Designing a minibinder against a plant protein tyrosine phosphatase

The target is a protein tyrosine phosphatase from the commelinids, a group of flowering plants, and the sequence may be just one domain of it. The site comprises a helix with both hydrophobic and charged side chains, nearby arginine-bearing loops and parts of other helices.

Target sequence: MSMPEAGQAAERDERGRDDYEQQQARVLVALMQSFCAARYRKADNTPCPIEQGLYLGSVGAALNKEALKSLNITHILIVARSLSPAFPAEFNYKKIEVLDSPDTDLLKHFDECFSFIDEAISSGGNVLVHCFAGRSRSVTIVVAYLMKKHQMSLESALSLVRSKRPQLAPNEGFISQLENFDKSLQGWGVSHLQAPRRSSLDKDNATQSSSALRATSAGDAGACADTVNPGELLILLPSLNQTNPTIVYFFCVTSVIRFYLHLHCKAGTKHNLRSWTRSCTLRALD

The starting binder has 66 residues and three helices: MRDDRDDRDDREERFERLLRKAAEMLVREEQAEREYIRRTGGLPTSEEELLEMMRDGGVNFDYLLQ

Folding the sequences together gives this model.
């Protein structure tokens, strides 16, 4: 998301926006989408190590910049429809836009996902593979990668990932796609007991975190407020500040507005909006 | 008719309008969450539930691109 070359005249859209202004809006949309989603995965915000260089997690891990930096994550693979790159100037992103539905064809994306993972590791970096909950779409990609890279059976790859992330729960369609992938890796023609049926896992890997309890007992939204406070957005500022100080101010204001609304959801007043407007004006002070 | 000054003023006005749209969507998202909790007894736990909450509350972040 760099600015165009200096001196290059940009074409404007029907609203008079040039490419730079359109990119500003897309970055803001991506940030709002990501922070909104992360509020619902706050307790699950650490990348799970699967093997050397390969991490798996939810959108909460994908927004935990401190953890991403400390783990030397350089590449982030998003396997979700409603999630967008949160730090596009700092990490190399690839996005596979798919829903967590048994009807989703994930198998056709395996090779491009594997190439992205391999690129990250061969360059000396690490990759996070994530979706919304980190339990189905991203798990399927990671399991398929292990099967191909290490010539593991589906059962062995699932067991490895389960040992690192017990809440895994790929949907039935993804399990079927992994079984087909397993057959294609074996050169087809072996129909022995592939894996025991997953009847012991009919429904129950879904409920490790009870968000309903937090909703009813959240007398103060302090835990949620800590996730989106202005200090966390200052971490984004260095990469954006190189392009336009007004953009840096804009992202701060947006996050401060959301932090304010979240903190004061039970108060519901407009007094604090005026205070934030004054803070935005003071931002012009050097 | 000074292009540089007029262009900068226009850009800041478009930026201000973008911020207003963002603030509107944040308010709608907060309202959508309250209504979702009232209706279902909890918060969304999947992307599909989150998308449902957003749709039902009139929250569309792509509105900022319009």
């Amino acid at each position: 998301m760099s600015m165009p070359e200096a001196g290059q005249a940009a074409e404007r859209d029907e609203r008079g926006r040039d490419d730079y202004e359109q990119q500003q809006a897309r970055v803001l949309v991506a940030l709002m989408q990501s922070f909104c989603a992360a509020r619902y995965r706050k307790a699950d915000n650490t990348p799970c190590p699967i093997e050397q260089g390969l991490y798996l997690g939810s959108v909460g891990a994908a927004l935990n910049k401190e953890a991403l930096k400390s783990l030397n994550i350089t590449h982030i693979l998003i396997v979700a429809r409603s999630l967008s790159p949160a730090f596009p100037a700092e990490f190399n992103y690839k996005k596979i836009e798919v829903l967590d539905s048994p009807d989703t064809d994930l198998l056709k994306h395996f090779d491009e996902c594997f190439s992205f993972i391999d690129e990250a590791i061969s360059s000396g970096g690490n990759v996070l593979v994530h979706c919304f909950a980190g339990r189905s779409r991203s798990v399927t990609i990671v399991v398929a990668y292990l099967m191909k890279k290490h010539q593991m059976s589906l059962e062995s790859a699932l067991s490895l990932v389960r040992s690192k992330r017990p809440q895994l729960a790929p949907n039935e369609g993804f399990i079927s796609q992994l079984e087909n992938f397993d057959k294609s890796l074996q050169g087809w023609g072996v129909s022995h007991l592939q894996a025991p049926r997953r009847s012991s896992l009919d429904k129950d890997n879904a409920t490790q975190s009870s968000s309903a309890l937090r909703a009813t007992s959240a007398g103060d939204a302090g835990a949620c407020a800590d996730t989106v406070n202005p200090g966390e957005l200052l971490i984004l500022l260095p990469s954006l500040n190189q392009t336009n100080p007004t953009i840096v101010y804009f992202f701060c204001v947006t996050s401060v507005i959301r932090f304010y609304l979240h903190l004061h959801c039970k108060a519901g007043t407009k007094h604090n909006l005026r205070s934030w407007t004054r803070s935005c004006t003071l931002r012009a002070l050097d | 008719m000074r292009d540089d000054r007029d262009d900068r003023d226009d850009r800041e006005e478009r930026f201000e309008r973008l911020l207003r749209k963002a603030a509107e969507m944040l308010v709608r998202e907060e309202q959508a969450e309250r209504e979702y909790i009232r209706r279902t007894g909890g918060l969304p736990t999947s992307e599909e539930e989150l998308l449902e909450m957003m749709r039902d509350g009139g929250v569309n972040f792509d509105y900022l691109l319009q």

The structures here are computed models, so every effect on binding is a prediction and none is a measurement. Each variant is built from the best design so far and compared with it.

Binder Leu19, in the first helix, only grazes target Val253. Would the Leu19Ile variant be predicted to bind more weakly than the starting design, or more strongly? Probably neither; the two are predicted to be roughly equal. The pose shifts and isoleucine packs against Val253, but trading one similar hydrophobic group for another apparently matters little. Leucine stays.

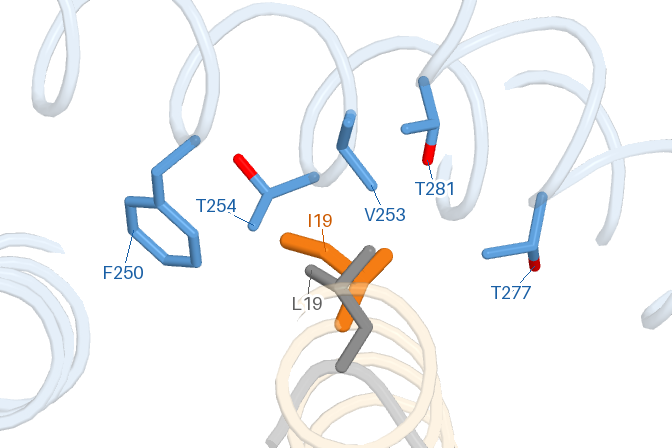
Leu19Ile near target Val253 and Phe250, with the old side chain gray, the new one orange and target residues blue. Dashes in these pictures mark polar contacts in a single prediction; some don't hold up in repeat predictions, and the text doesn't count them.

Binder Phe15 rests on target Gln24, while binder Glu29 touches target Cys36, forms a salt bridge with Arg39 and hydrogen-bonds to Tyr40. If the design acquires Phe15Leu/Glu29Tyr, which way would predicted binding move? Sharply downward, most likely. The variant has no reliable modelled placement. Lost charge pairing or reduced packing could be responsible.

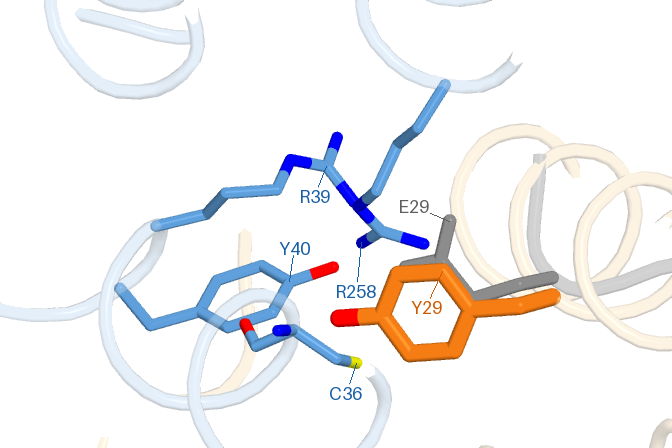
Glu29Tyr overlaid on the earlier pose, near target Cys36, Arg39 and Tyr40.

Binder Arg14 pairs with target Glu21 and lies near the like-charged Arg12, and binder Glu33 pairs with target Arg39. Is it true that Arg14Lys/Glu33Asp is expected to bind more poorly? Yes, far more poorly in the prediction, with no dependable pose. Both charges survive, so side-chain reach or shape may matter at one or both positions.

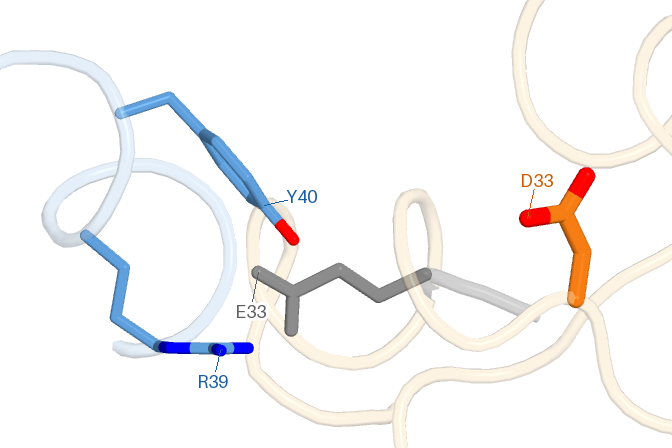
Glu33Asp overlaid on the earlier pose, near target Arg39 and Tyr40.

Binder Glu29 and Glu33 both form salt bridges with target Arg39. Does Glu29Thr/Glu33His damage the interface? Yes, binding is predicted to suffer badly, and the model cannot place the binder with confidence. Removing both of these acidic partners of Arg39 is a plausible cause.

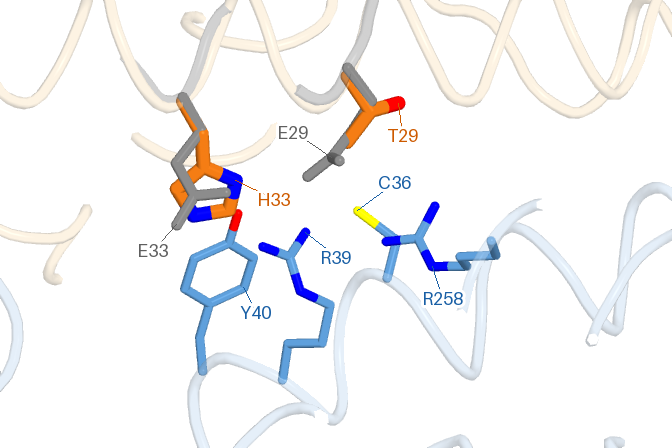
Glu29Thr/Glu33His overlaid on the earlier pose, near target Cys36, Arg39 and Tyr40.

In the loop after the binder's first helix, Thr45 brushes target Arg41 and Phe132, and Ser46 brushes Phe132. What is the expected outcome of Thr45Asp/Ser46Thr? Binding is predicted to improve. In a shifted pose, Asp45 makes a backbone hydrogen bond with target Arg41 and salt bridges with Arg41 and Arg135, while Thr46 makes only light contacts. A small polar loop may fit well here, though neither substitution can be credited alone. Both are carried forward.

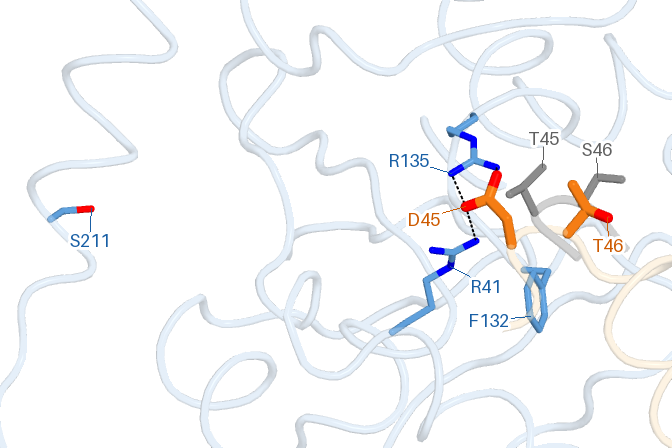
Thr45Asp/Ser46Thr near target Arg41, Phe132 and Arg135.

In the same binder loop, Leu43 lies against target Tyr40. Is the binder expected to bind better with Leu43Ala? No, it is predicted to be much worse. Alanine still touches Tyr40, but the pose shifts: binder Leu64 trades target Leu28 for Met32, and binder Leu26 gains target Ile257. Leucine's bulk may be needed to seat the loop on the tyrosine ring.

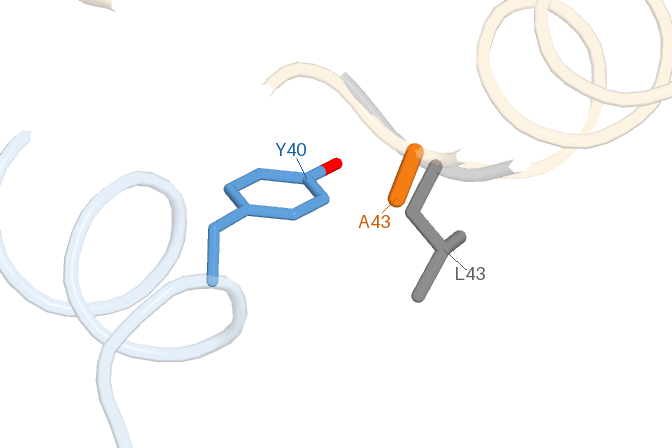
Leu43Ala beside target Tyr40.

Binder Met25 hardly reaches target Met32, whereas binder Leu50, in the second helix, packs against target Ala37, Tyr40 and Phe132. Would Met25Gln/Leu50Phe be expected to bind more weakly or more strongly? More strongly, by prediction. The pose shifts, Phe50 adds target Cys36 to those contacts, and binder Met53 gains Tyr40. Gln25 stays peripheral. The larger ring probably fills this hydrophobic patch better, although it is not tested alone. Both substitutions are kept.

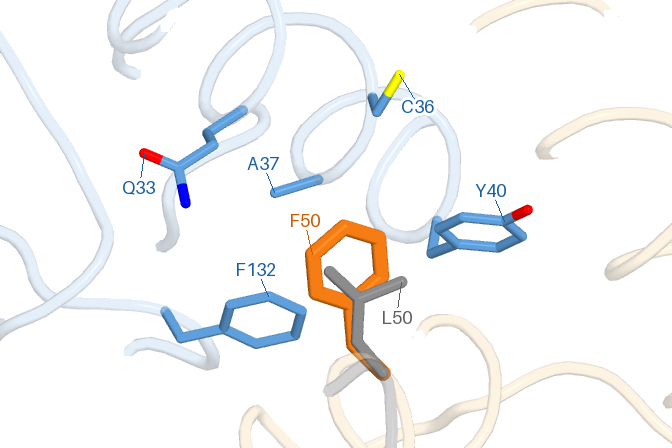
Leu50Phe among target Cys36, Ala37, Tyr40 and Phe132.

Binder Phe15 now touches target Gln24 and Leu261. Binder Glu47 hydrogen-bonds to target Ser82, packs on it and Phe132, and pairs with Arg137. With Phe15Trp/Glu47Pro, which way would modelled binding move? Steeply downward, most likely, as no convincing pose emerges. Proline cannot supply glutamate's polar contacts and may distort the helix, while tryptophan may be too large.

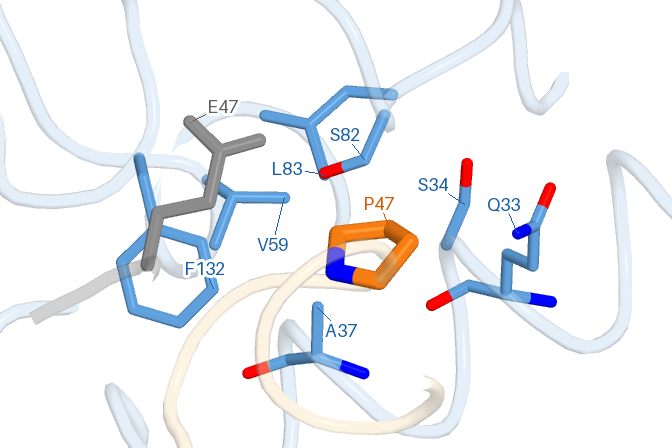
Glu47Pro overlaid on the earlier pose, near target Ser82, Leu83 and Phe132.

In the binder's third helix, Phe61 covers target Met32, Gln33 and Cys36, and Leu64 packs on target Leu28 and Val29, with a backbone hydrogen bond to Arg17. Is a colleague right to think that Phe61Tyr/Leu64Gln is predicted to bind more poorly? Yes, the prediction is far poorer and the placement uncertain. Both substitutions bring polar groups to a largely hydrophobic surface, where burying them is probably costly.

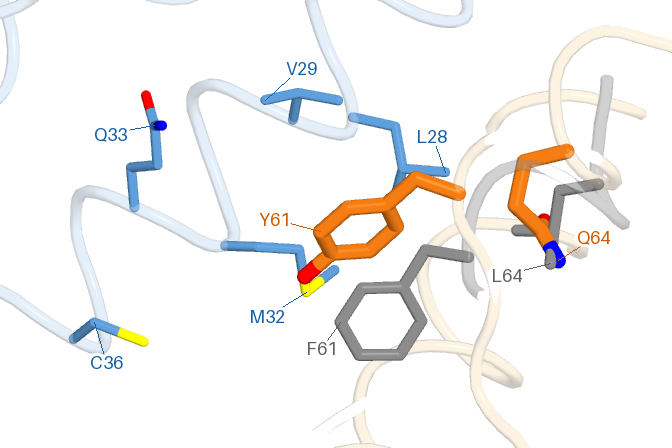
Phe61Tyr/Leu64Gln near target Leu28, Val29, Met32, Gln33 and Cys36.

Binder Asp45 pairs with target Arg41 and Arg135, and binder Thr46 lightly touches both, along with Phe132. Does Asp45Thr/Thr46Ser, which restores the original loop, harm the interface? Yes, binding is expected to suffer. Thr45 keeps the backbone hydrogen bond to Arg41 but has no salt bridges, and Ser46 only skims Phe132. The result supports the earlier pair without showing which member matters.

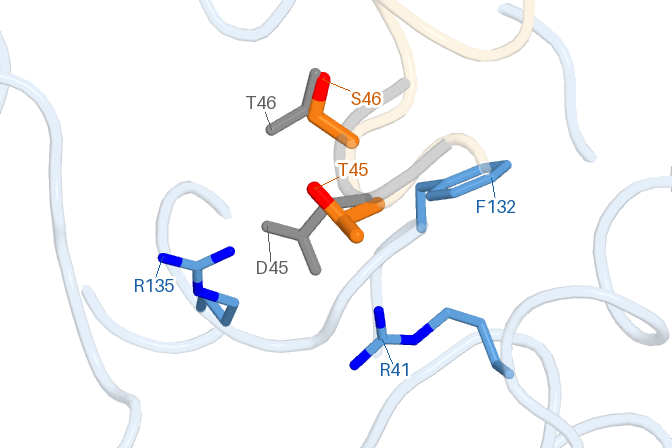
Asp45Thr/Thr46Ser near target Arg41, Phe132 and Arg135.

Binder Met54, in the second helix, has no consistent target contact at this stage. What should be expected of Met54Gln? The prediction is stronger binding. Gln54 hydrogen-bonds to target Gln33, and as the pose shifts, binder Phe50 also reaches Gln33, while binder Glu29 loses its hydrogen bond to target Tyr40. An amide seems to suit this polar neighbor better than methionine does. Gln54 joins the best design so far.

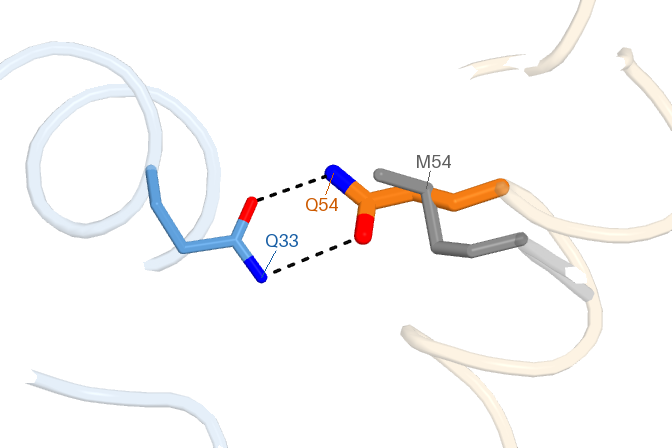
Met54Gln beside target Gln33.

Binder Leu19 now packs against target Ile257, and binder Thr46 still grazes target Arg41, Phe132 and Arg135. Is computed binding better with Leu19Phe/Thr46Asp? No, it is predicted to be worse. Phe19 moves onto target Val253 and Cys280, and Asp46 forms no salt bridge. In the shifted pose, binder Glu29 regains its bond to target Tyr40, but binder Arg11 loses packing on target Glu21 and binder Gln66 its backbone bond to target Arg15. These losses may outweigh the gains.

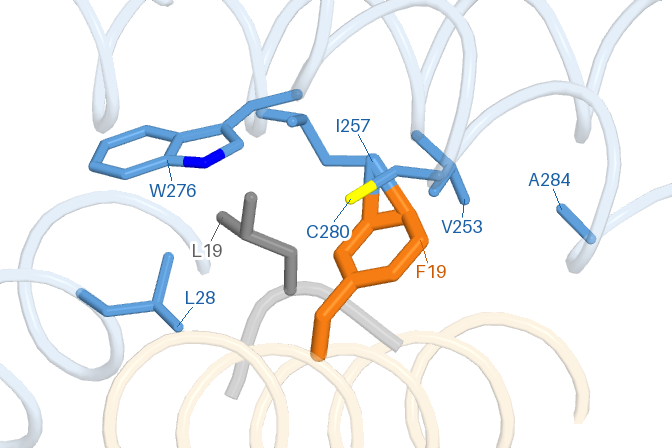
Leu19Phe near target Val253, Ile257 and Cys280.

Binder Glu48 sits at the fringe of target Leu99 and Asp100, and binder Phe61 lies on target Met32, Gln33 and Cys36. Would Glu48Pro/Phe61Arg be predicted to bind more weakly or more strongly? Far more weakly in the model, with no trustworthy pose. A charge probably suits the Met32 patch poorly, and proline may also disturb the binder's second helix.

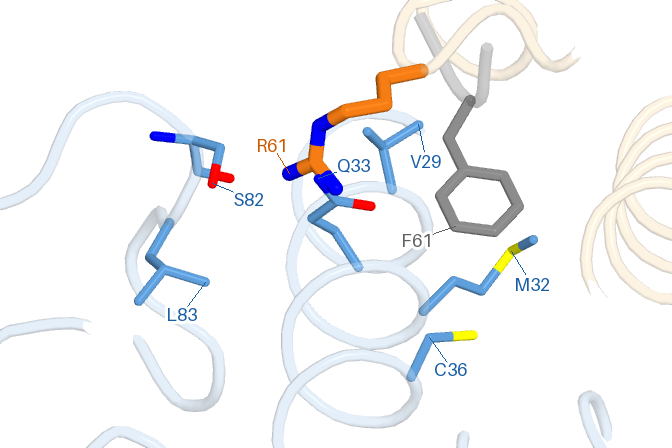
Phe61Arg overlaid on the earlier pose, near target Met32, Gln33 and Cys36.

Binder Ala23 touches target Val253, and binder Met53 touches target Tyr40. If the design takes on Ala23Tyr/Met53Trp, where would predicted binding go? Far downward, most likely. The model finds no settled arrangement, perhaps because one or both large rings crowd places that smaller side chains already fill.

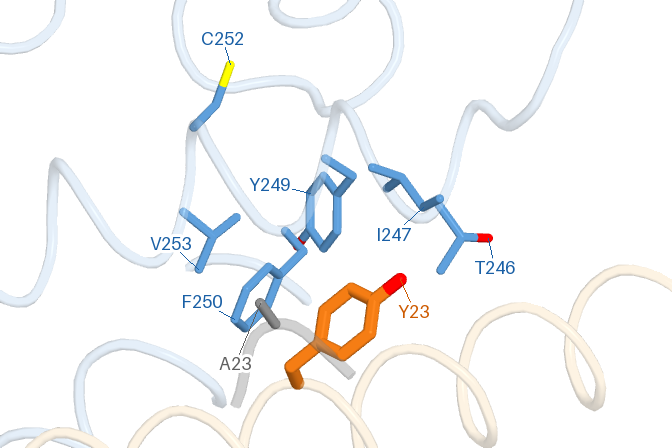
Ala23Tyr near target Tyr249, Phe250 and Val253.

Binder Arg11 forms salt bridges with target Asp18 and Glu21, as binder Asp45 does with target Arg41 and Arg135. Is it true that Arg11His/Asp45His is expected to bind more poorly? Yes, much more poorly by prediction, and the pose is unresolved. Mostly neutral histidine may lack arginine's charge and reach at position 11, or fit awkwardly at 45.

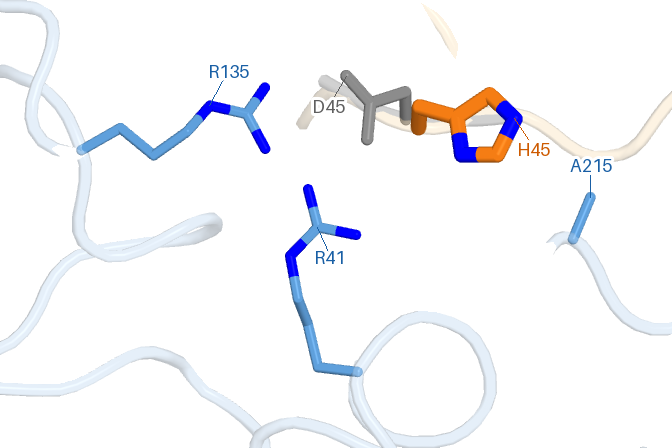
Asp45His overlaid on the earlier pose, near target Arg41 and Arg135.

Besides its salt bridges, binder Asp45 has a backbone hydrogen bond with target Arg41. Does Asp45Ser alone damage the interface? No, binding is predicted to hold. The pose shifts, and serine keeps the backbone bond without the salt bridges. Those bridges therefore seem dispensable, and the contacts do not fully explain why the Asp45/Thr46 loop outperforms the original. Aspartate is retained.

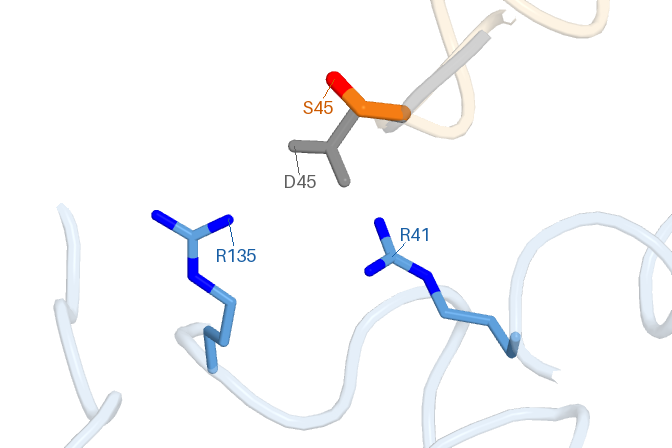
Asp45Ser near target Arg41 and Arg135.

Binder Gln54 hydrogen-bonds to target Gln33, while binder Val59, in a loop, has no lasting target contact. What is the expected outcome of Gln54Met/Val59Leu? The prediction is greatly diminished binding, with no credible pose. Losing the hydrogen bond may contribute, but earlier designs with Met54 had defined poses, so Leu59 or the combination probably matters too.

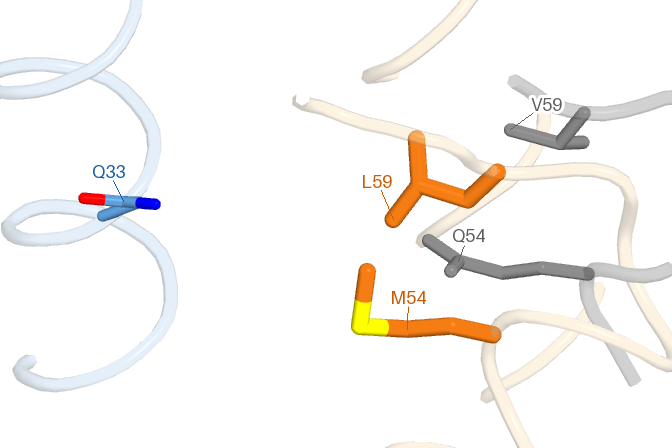
Gln54Met/Val59Leu, with target Gln33 drawn.

The best design overall carries Met25Gln/Thr45Asp/Ser46Thr/Leu50Phe/Met54Gln. It has a confidently modelled interface and is predicted to bind far better than the starting design.

Final sequence: MRDDRDDRDDREERFERLLRKAAEQLVREEQAEREYIRRTGGLPDTEEEFLEMQRDGGVNFDYLLQ

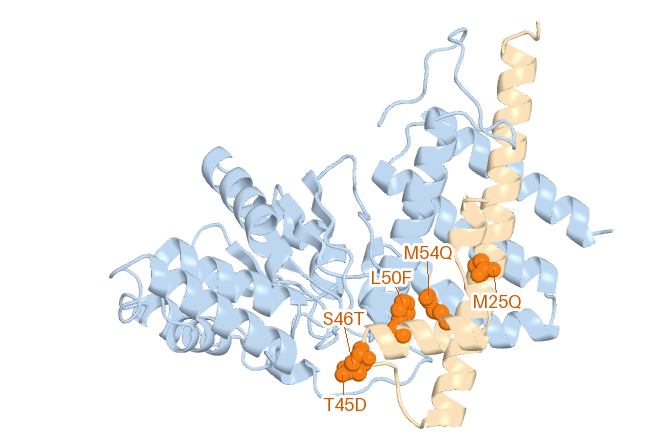
The final complex, with the target pale blue, the binder pale orange and the substituted side chains as orange spheres.

The predictions favor hydrophobic cover along the target helix from Ala25 to Tyr40. Binder Leu18, Leu26, Phe61, Leu64 and Leu65 cover the stretch around target Leu28, Val29 and Met32. Binder Leu43, Phe50 and Met53 gather on target Tyr40, and alanine appears too small at 43. Binder position 54 does best with glutamine, facing target Gln33.

Around this core, the models favor long, complementary charges: binder Arg11 and Arg14 toward target Glu21, binder Glu29 and Glu33 toward target Arg39, and binder Glu47 toward target Ser82 and Arg137. Binder position 45 accepts aspartate or serine alongside Thr46, and position 19 accepts leucine or isoleucine.

The predictions disfavor polar groups at binder positions 61 and 64, large rings at 23 and 53, prolines at 47 and 48, and shortening or neutralizing the long charged side chains. These warnings come from paired substitutions, so each is less certain for any single position.